Side-chain variation in a minibinder for a Macrococcus DUF1722 protein

The target is a DUF1722 domain-containing protein from Macrococcus.

Target sequence: MDNSKEQKKAVEKRWREEKYKVMYYSQQHYNSIRQLMKNQLADIDRLNREIAEAYSIEPTHGSMVNTFQHIWGYFKKKATEEEKKHILNLIDALPSSNDALITELSQLAIQYEIQYLKDSSLLKAPLH

Starting minibinder sequence: MSKKEKEKKSLKSSMKFLAKEIKELKKQGIKTFEEAYKEMLEIVKKSKKNQKLAKELFENVKAMYKNSKLKNTPEGLWVIMGTLLRRAKRLAKR

Folding the sequences together gives this model.
């Protein structure tokens, strides 16, 4: 039978990788899955179903802005003023700037060696 | 504002942000993604760590470019190559 300790590790890893993409699509699903994680979710198939449901939701302007602002927080102490101005302008131009934001933030994550963001599925490919 | 007009505005903003780097690329006669990568490696040649980061950045930008609407525009290519040059200069100053 399944090793619940191994399932729990897989669930934690999968959630770390997907949480910002889930947030981008659905704040409600993000909050719901966070609650499952607090309750020690150890069922990877259940996590994957919740994630797939989130990805079926049409993102709102608010969910996009909220997500990119959270990600930007990783860079506030590291980024130059020129980088800050550029990212803030791109956030202001959402939704049309969506893929430019993903591109710029993924590159900043590499440049500043922020592994958590380098592993984030949201930042691995343009959505459109 | 139409989807096309919004994309054009976002591209113009990126061109402004990268104006110095794009001018440098044009002056050097750099016209391809691979030529820009070669210039990145020259900029960071003193550090093997930065060479490794430059390779990661190049592969990331190449993957993003292939999957974006920018791939078929001259302006998109300049933005992408300008980004690579700027990233290399930032790495070299650390």
């Amino acid at each position: 039978m399944d090793n619940s300790k191994e399932q729990k590790k897989a669930v934690e890893k999968r959630w770390r990788e997907e949480k910002y993409k889930v947030m981008y699509y659905s704040q409600q699903h993000y909050n719901s899955i966070r609650q499952l994680m607090k309750n020690q979710l150890a069922d990877i198939d259940r996590l994957n179903r919740e994630i797939a449901e989130a990805y079926s939701i049409e993102p709102t302007h608010g969910s996009m802005v909220n997500t990119f602002q959270h990600i930007w927080g990783y860079f506030k102490k590291k980024a130059t003023e020129e980088e800050k101005k550029h990212i803030l302008n791109l956030i202001d131009a959402l939704p049309s700037s969506n893929d430019a934001l993903i591109t710029e933030l993924s590159q900043l994550a590499i440049q500043y060696e922020i592994q958590y963001l380098k592993d984030s599925s949201l930042l691995k490919a343009p959505l459109h | 504002m139409s989807k096309k007009e919004k994309e054009k505005k976002s591209l113009k903003s990126s061109m402004k942000f990268l104006a110095k780097e794009i001018k440098e690329l044009k002056k050097q006669g750099i016209k391809t993604f691979e030529e820009a990568y070669k210039e990145m490696l020259e900029i960071v040649k003193k550090s093997k760590k930065n060479q490794k980061l430059a390779k990661e950045l190049f592969e990331n930008v190449k993957a993003m470019y292939k999957n974006s609407k920018l791939k078929n525009t001259p302006e998109g290519l300049w933005v992408i190559m300008g980004t690579l040059l700027r990233r290399a200069k930032r790495l070299a100053k650390r």

Nothing here is measured by experiment; the structures and the effects on binding are all computational predictions.

The first mutant changes Leu57 to Ile in helix 3 of the starting binder, which serves as the reference until a mutant improves on it. Were the binder to take on this mutation, the predicted result would be essentially no change in binding. Leu57 rests against the target's Gln107 and Ile110, whereas isoleucine keeps only the contact with Ile110. A hydrophobic side chain of the same size appears to serve despite its different branching. The reference keeps leucine.

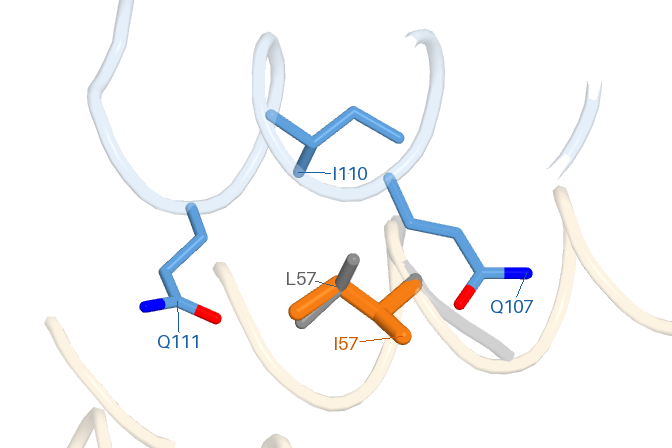
Binder Leu57 to Ile, with the old side chain in gray, the new one in orange, and target Gln107, Ile110 and Gln111 in blue. Only one of the repeated predictions is pictured each time, with dashes for its possible hydrogen bonds; a bond that most other predictions lack is treated as absent in the text.

After Ser14 to His and Asn60 to Val, made together, the predicted affinity for the target is far lower. In the reference, Ser14 only grazes target His86, while Asn60 hydrogen-bonds to target Ser106 and lies against Ile110. The mutant cannot be placed reliably on the target, so its contacts are unknown. Valine's side chain cannot make the amide's hydrogen bond, which is a plausible cause, but the bulkier histidine may also contribute. Neither mutation is kept.

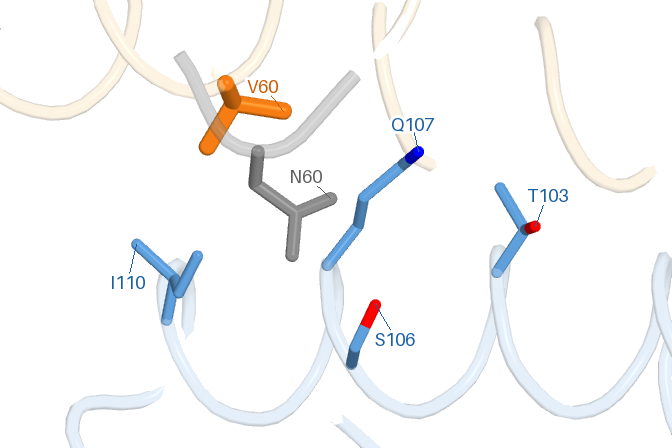
Binder Asn60 to Val, overlaid on the reference pose beside target Thr103, Ser106, Gln107 and Ile110.

Pairing Lys71 to Leu with Thr83 to Ile is, by prediction, strongly favorable toward this target. Lys71, in a binder loop, has no lasting partner, but leucine settles against target Asp99. Nearby, binder Ser68 gains packing and a hydrogen bond with that aspartate, and the backbones of binder Lys69 and target His128 become hydrogen-bonded. In helix 4, isoleucine packs against target Glu104 and Gln107, which threonine scarcely reaches. Binder Arg87 meanwhile loses its salt bridge to target Glu104 and its contact with Leu108. Added nonpolar surface and a better-seated loop seem to outweigh these losses, although the share of each mutation is unknown. The double mutant becomes the reference.

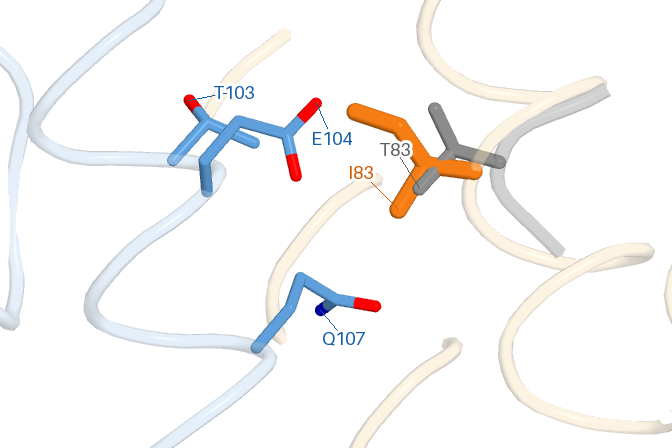
Binder Thr83 to Ile, with target Thr103, Glu104 and Gln107.

For Phe17 to Ile combined with Asn60 to Glu, the prediction is that binding is sharply down. Phe17, in helix 1, lies against target Glu82 and His86, and Asn60 now hydrogen-bonds to both Ser106 and Gln107 of the target. No dependable bound arrangement emerges for the mutant. Glutamate is longer than asparagine, is charged and lacks its hydrogen-bond donor, so it may suit this site poorly, but that effect cannot be separated from the loss of the aromatic ring. The reference is unchanged.

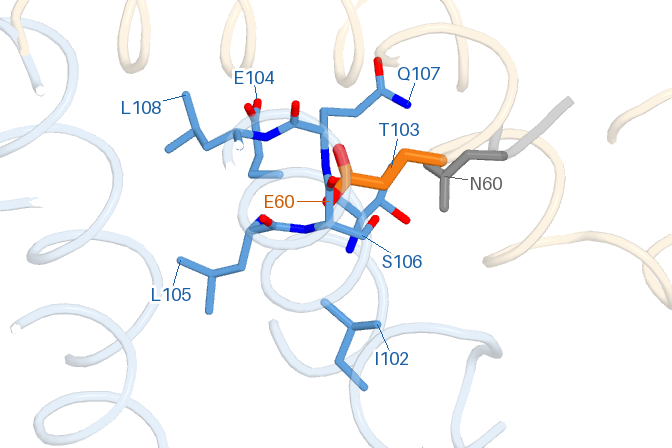
Binder Asn60 to Glu, superimposed on the reference pose, with the target segment from Ile102 to Leu108.

Glu56 to His, in helix 3, has a computed effect on binding that is strongly unfavorable. Glu56 forms a salt bridge with target Lys118; with histidine in its place, the binder's position on the target is uncertain. A mostly neutral ring is a poor substitute for a carboxylate facing lysine, and since this mutation stands alone, the charge pair is likely to matter. Glutamate stays.

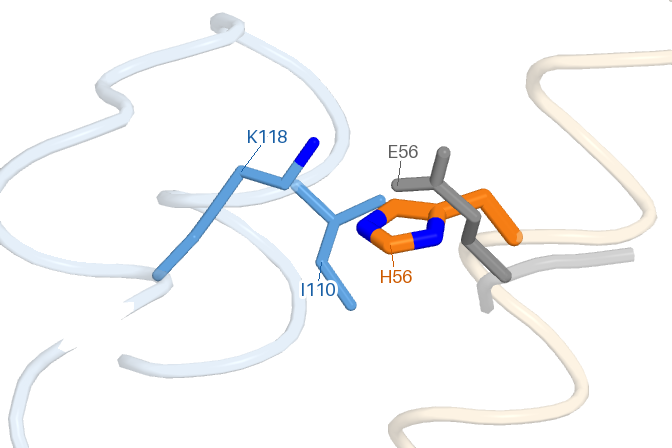
Binder Glu56 to His, laid over the reference pose near target Ile110 and Lys118.

Were the binder to take on Ser10 to Val, the expected result would be an improvement in binding. Ser10, in helix 1, touches target Ser97, and valine extends that contact to Ser96, while binder Glu7 gives up its own packing against Ser96. Valine's methyl groups probably cover this patch more fully than a small hydroxyl can, as even polar residues offer surface to pack against. Val10 is carried into the new reference.

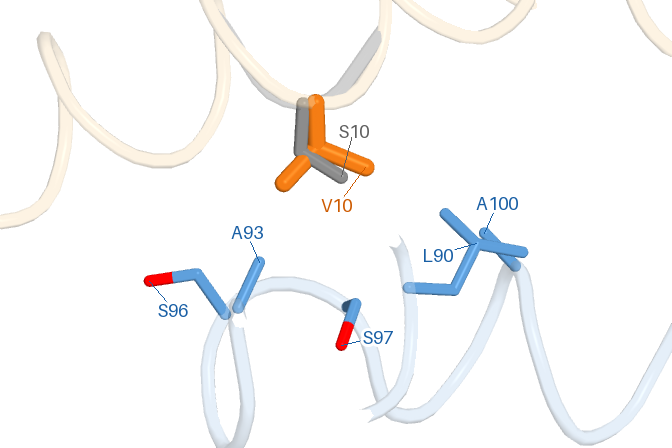
Binder Ser10 to Val, among target Leu90, Ala93, Ser96, Ser97 and Ala100.

After Ile83 to Met, the modelled affinity is about the same. Both side chains meet target Glu104, but methionine exchanges the contact with Gln107 for one with Thr103. The site seems to accept a medium-sized nonpolar group, whether branched or straight. Isoleucine remains in the reference.

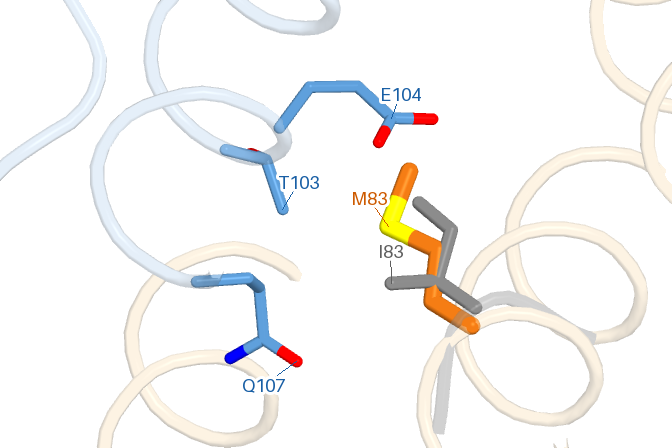
Binder Ile83 to Met, beside target Thr103, Glu104 and Gln107.

Toward the target, Met40 to Thr is predicted to have no appreciable effect. This position lies in binder helix 2, and neither residue makes a persistent contact across the interface, which presumably explains why a smaller, more polar side chain matters so little. The mutation is not retained.

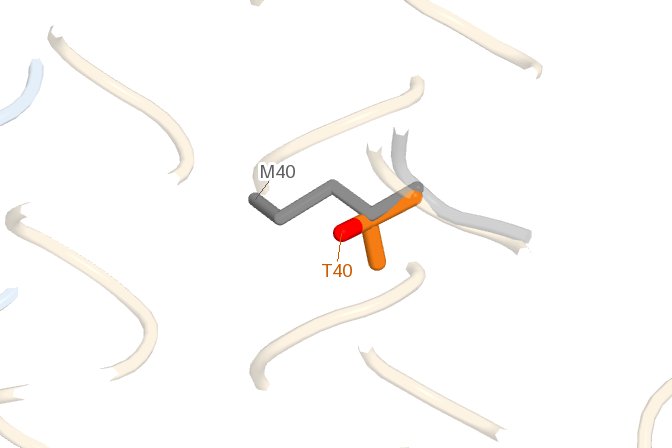
Binder Met40 to Thr, with no target residue near enough to be shown.

The call for Ile83 to Trp is that predicted binding is far down. Tryptophan keeps isoleucine's contact with target Glu104, adds a hydrogen bond to it and reaches target His86, but no longer lies against Gln107. Methionine also leaves Gln107 without penalty, so that loss alone is an unlikely cause. More probably, the large, rigid indole is hard to accommodate where the smaller aliphatic chains fit. The reference keeps Ile83.

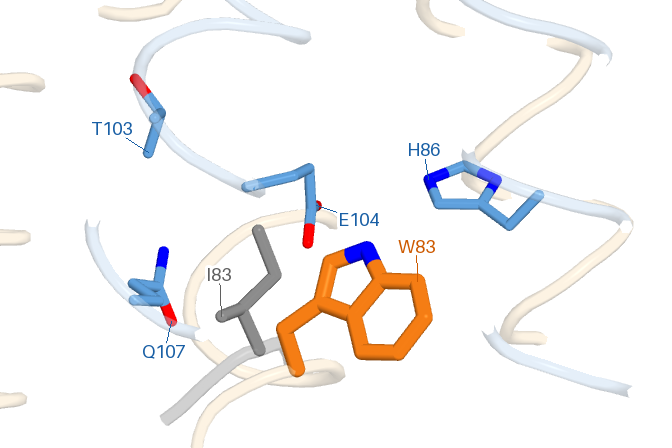
Binder Ile83 to Trp, with target His86, Thr103, Glu104 and Gln107.

For Asn67 to Gln, at the end of helix 3, the computed effect on binding is essentially null. Either amide rests against target Pro126. Binder Met64 loses its contact with target Thr103, but the extra methylene seems to be absorbed at little overall cost. Asparagine is kept.

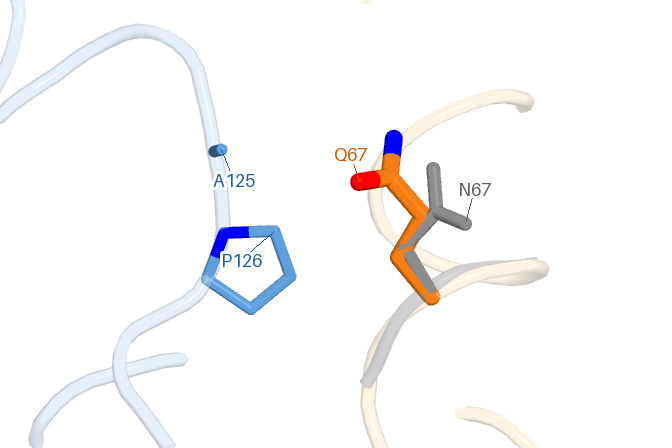
Binder Asn67 to Gln, next to target Ala125 and Pro126.

Were the binder to adopt Arg87 to Pro, the predicted result would be a loss of binding. Arg87 forms a salt bridge with target Glu83, hydrogen-bonds to target Gln111 and lies along both Gln107 and Gln111. Proline retains only the packing. Contacts also shift elsewhere: binder Asn60 and the backbone of binder Leu57 lose their hydrogen bonds to target Gln107, and binder Leu53 moves from target Glu113 to Ile110. Binder Met64 and Ile83 pick up contacts with target Asp99 and Thr103, respectively. Proline lacks the backbone NH that a helix uses, so it may distort helix 4 and alter how the binder sits. It is not carried forward.

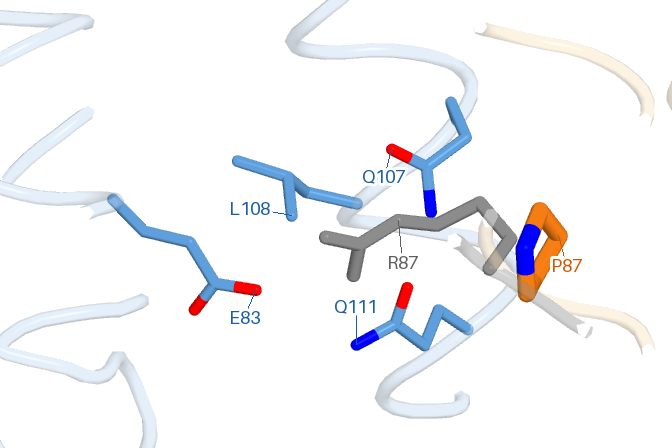
Binder Arg87 to Pro, with target Glu83, Gln107, Leu108 and Gln111.

After Asn67 to Val, the computed affinity is much lower. Valine still meets target Pro126, but in the adjoining binder loop Ser68 comes away from that proline and Leu71 from target Asp99. Since glutamine is tolerated here, the trouble may be valine's branching close to the backbone or its lack of an amide, either of which could unsettle the turn from helix into loop. Asn67 stays.

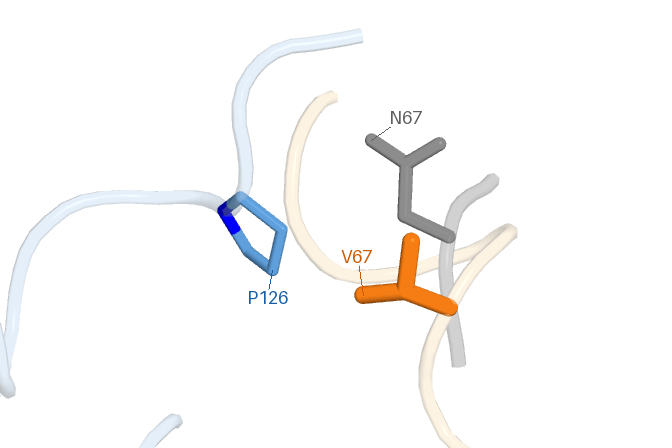
Binder Asn67 to Val, beside target Pro126.

Phe17 to Ala together with Asn60 to Tyr is predicted to be strongly unfavorable for this target. In the reference, Phe17 covers target Glu82, Glu83 and His86, and Asn60 engages target Ser106, Gln107 and Ile110. The mutant yields no trustworthy model of the complex. Alanine removes a broad packing surface, and tyrosine may crowd a site suited to a small amide. Valine, glutamate and tyrosine at binder position 60 all accompany large predicted losses, which points to the asparagine, though each comes with a second mutation. The pair is set aside.

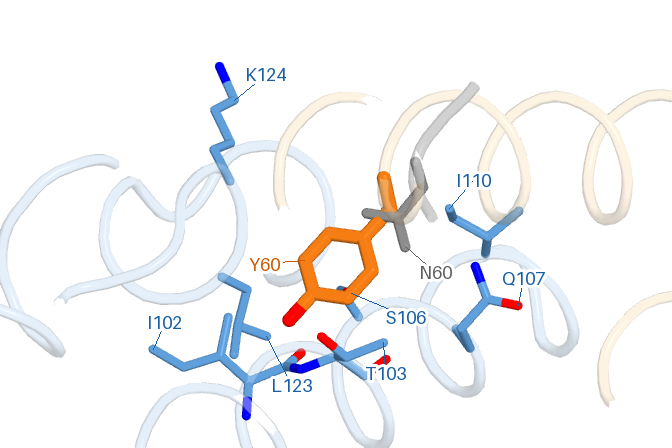
Binder Asn60 to Tyr, overlaid on the reference pose among target Ile102, Thr103, Ser106, Gln107, Ile110, Leu123 and Lys124.

For Val61 to Gly, the prediction is that binding is up. Val61, in helix 3, presses against target Gln107, which glycine only brushes. No new contact accounts for the gain, and glycine ordinarily makes a helix less stable. One possibility is that removing the side chain leaves more room for the target's glutamine among its other partners. Gly61 joins the reference.

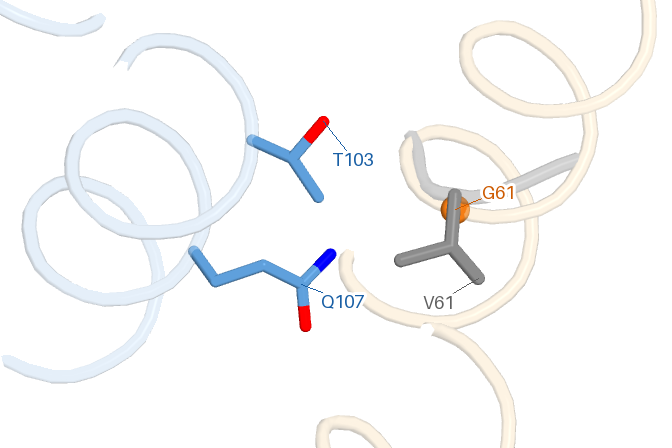
Binder Val61 to Gly, with target Thr103 and Gln107.

The joint effect of Ser13 to Tyr and Arg90 to His on binding is computed as roughly null. Binder position 13 makes only glancing contact with target His86, whichever residue it holds. In helix 4, Arg90 has a salt bridge to target Glu83, whereas histidine merely skirts Glu83 and Gln111. The bridge may be dispensable because binder Arg87 pairs with the same glutamate, although the two mutations could also offset each other. Neither is adopted.

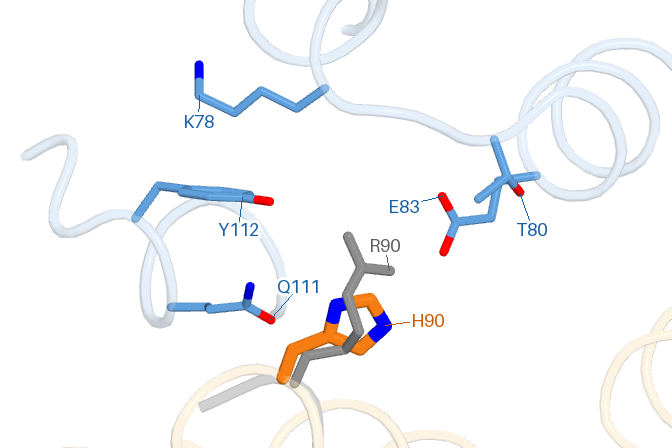
Binder Arg90 to His, near target Lys78, Thr80, Glu83, Gln111 and Tyr112.

Were the binder to take on Leu57 to Arg, a large loss of binding would be expected. Arginine preserves leucine's packing against target Gln107 and Ile110 and its backbone hydrogen bond to Gln107. It even adds hydrogen bonds to that glutamine and reaches target Gln111, while binder Arg87 loses its packing against Gln107. The contacts alone do not explain so large a decline. Since isoleucine is tolerated, a reasonable inference is that partly burying a positive charge, with Arg87 close by, costs more than the new bonds repay. Leucine is retained.

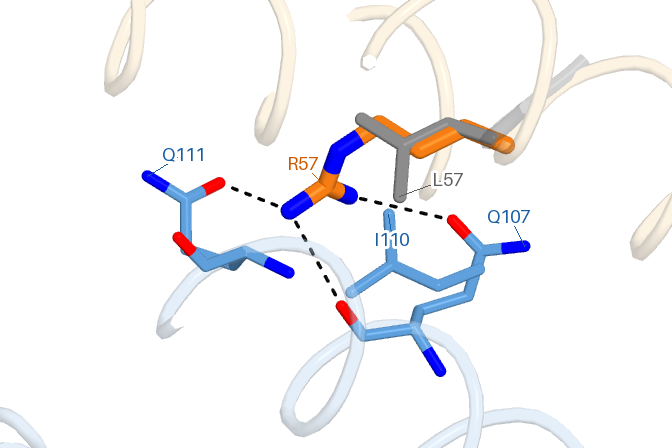
Binder Leu57 to Arg, with target Gln107, Ile110 and Gln111.

After Phe17 to Ser and Arg87 to Ser, the predicted affinity is about the same. Ser17 still touches target His86 but lacks the ring's contacts with Glu82 and Glu83. Ser87 loses the salt bridge to target Glu83 and the hydrogen bond to Gln111, and hardly reaches Gln107 or Gln111 at all. Binder Arg90 may compensate, since it now packs against target Gln111 and hydrogen-bonds to it. This tolerance suggests that proline's penalty at binder position 87 arises from the backbone, and it casts further suspicion on the loss of Asn60 in the double mutants that also altered Phe17. The reference stands.

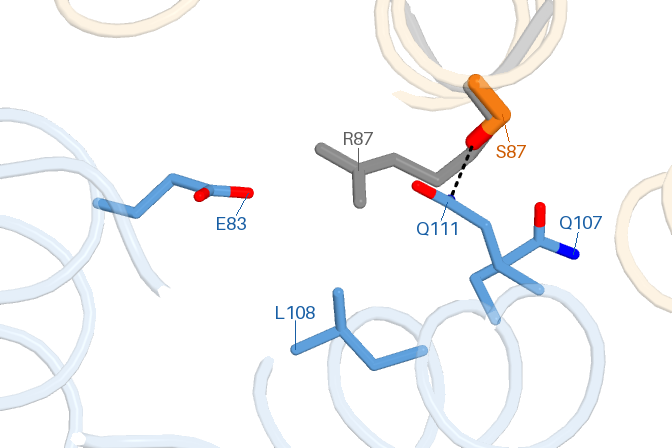
Binder Arg87 to Ser, beside target Glu83, Gln107, Leu108 and Gln111.

Against this target, Glu7 to Lys has no notable predicted effect. Both residues, in helix 1, make only marginal contact with target Ser96, so the reversed charge apparently has little to act on. Elsewhere, binder Lys69 gains packing against target His128 and binder Arg90 a hydrogen bond to the backbone of target Lys78, without evident benefit. Glu7 is kept.

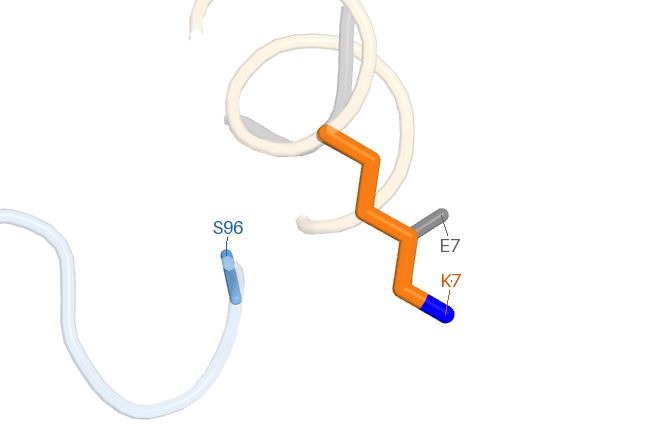
Binder Glu7 to Lys, next to target Ser96.

The best design overall carries Ser10 to Val, Val61 to Gly, Lys71 to Leu and Thr83 to Ile. It is predicted to bind far better than the starting design, and its interface is modelled with confidence.

Final sequence: MSKKEKEKKVLKSSMKFLAKEIKELKKQGIKTFEEAYKEMLEIVKKSKKNQKLAKELFENGKAMYKNSKLLNTPEGLWVIMGILLRRAKRLAKR

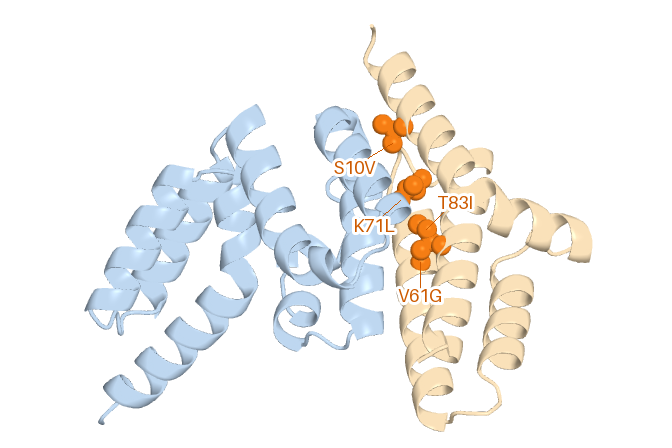
The whole final complex, with the target in pale blue, the binder in pale orange and the side chains that differ from the start as orange spheres.

The predictions favor a binder whose helix 3 matches the target surface around Ser106, Gln107, Ile110 and Lys118. On the binder, this means a carboxylate at position 56, leucine or isoleucine at 57, and glycine in preference to valine at 61. A small hydrogen-bonding amide at 60 also appears important, though the evidence comes only from double mutants. An amide at binder position 67 suits target Pro126 and seems to keep the following loop seated. Moderate nonpolar side chains are favored around this core: binder Val10 against target Ser96 and Ser97, and, judged as a pair, binder Leu71 against target Asp99 with isoleucine or methionine at binder position 83 against target Glu104.

Binder Lys49, Leu53, Met64, Ser68, Lys69, Leu91 and Arg94 also meet the target in the model, but their preferences are untested. Binder positions 7 and 40 tolerate the mutations tried, and 13, 17, 87 and 90 tolerate certain paired ones. The predictions argue against replacing the binder's Glu56 or Asn60, and against arginine at 57, valine at 67, tryptophan at 83 and proline at 87. They favor side chains that suit each site in size and polarity over those that simply add hydrogen bonds.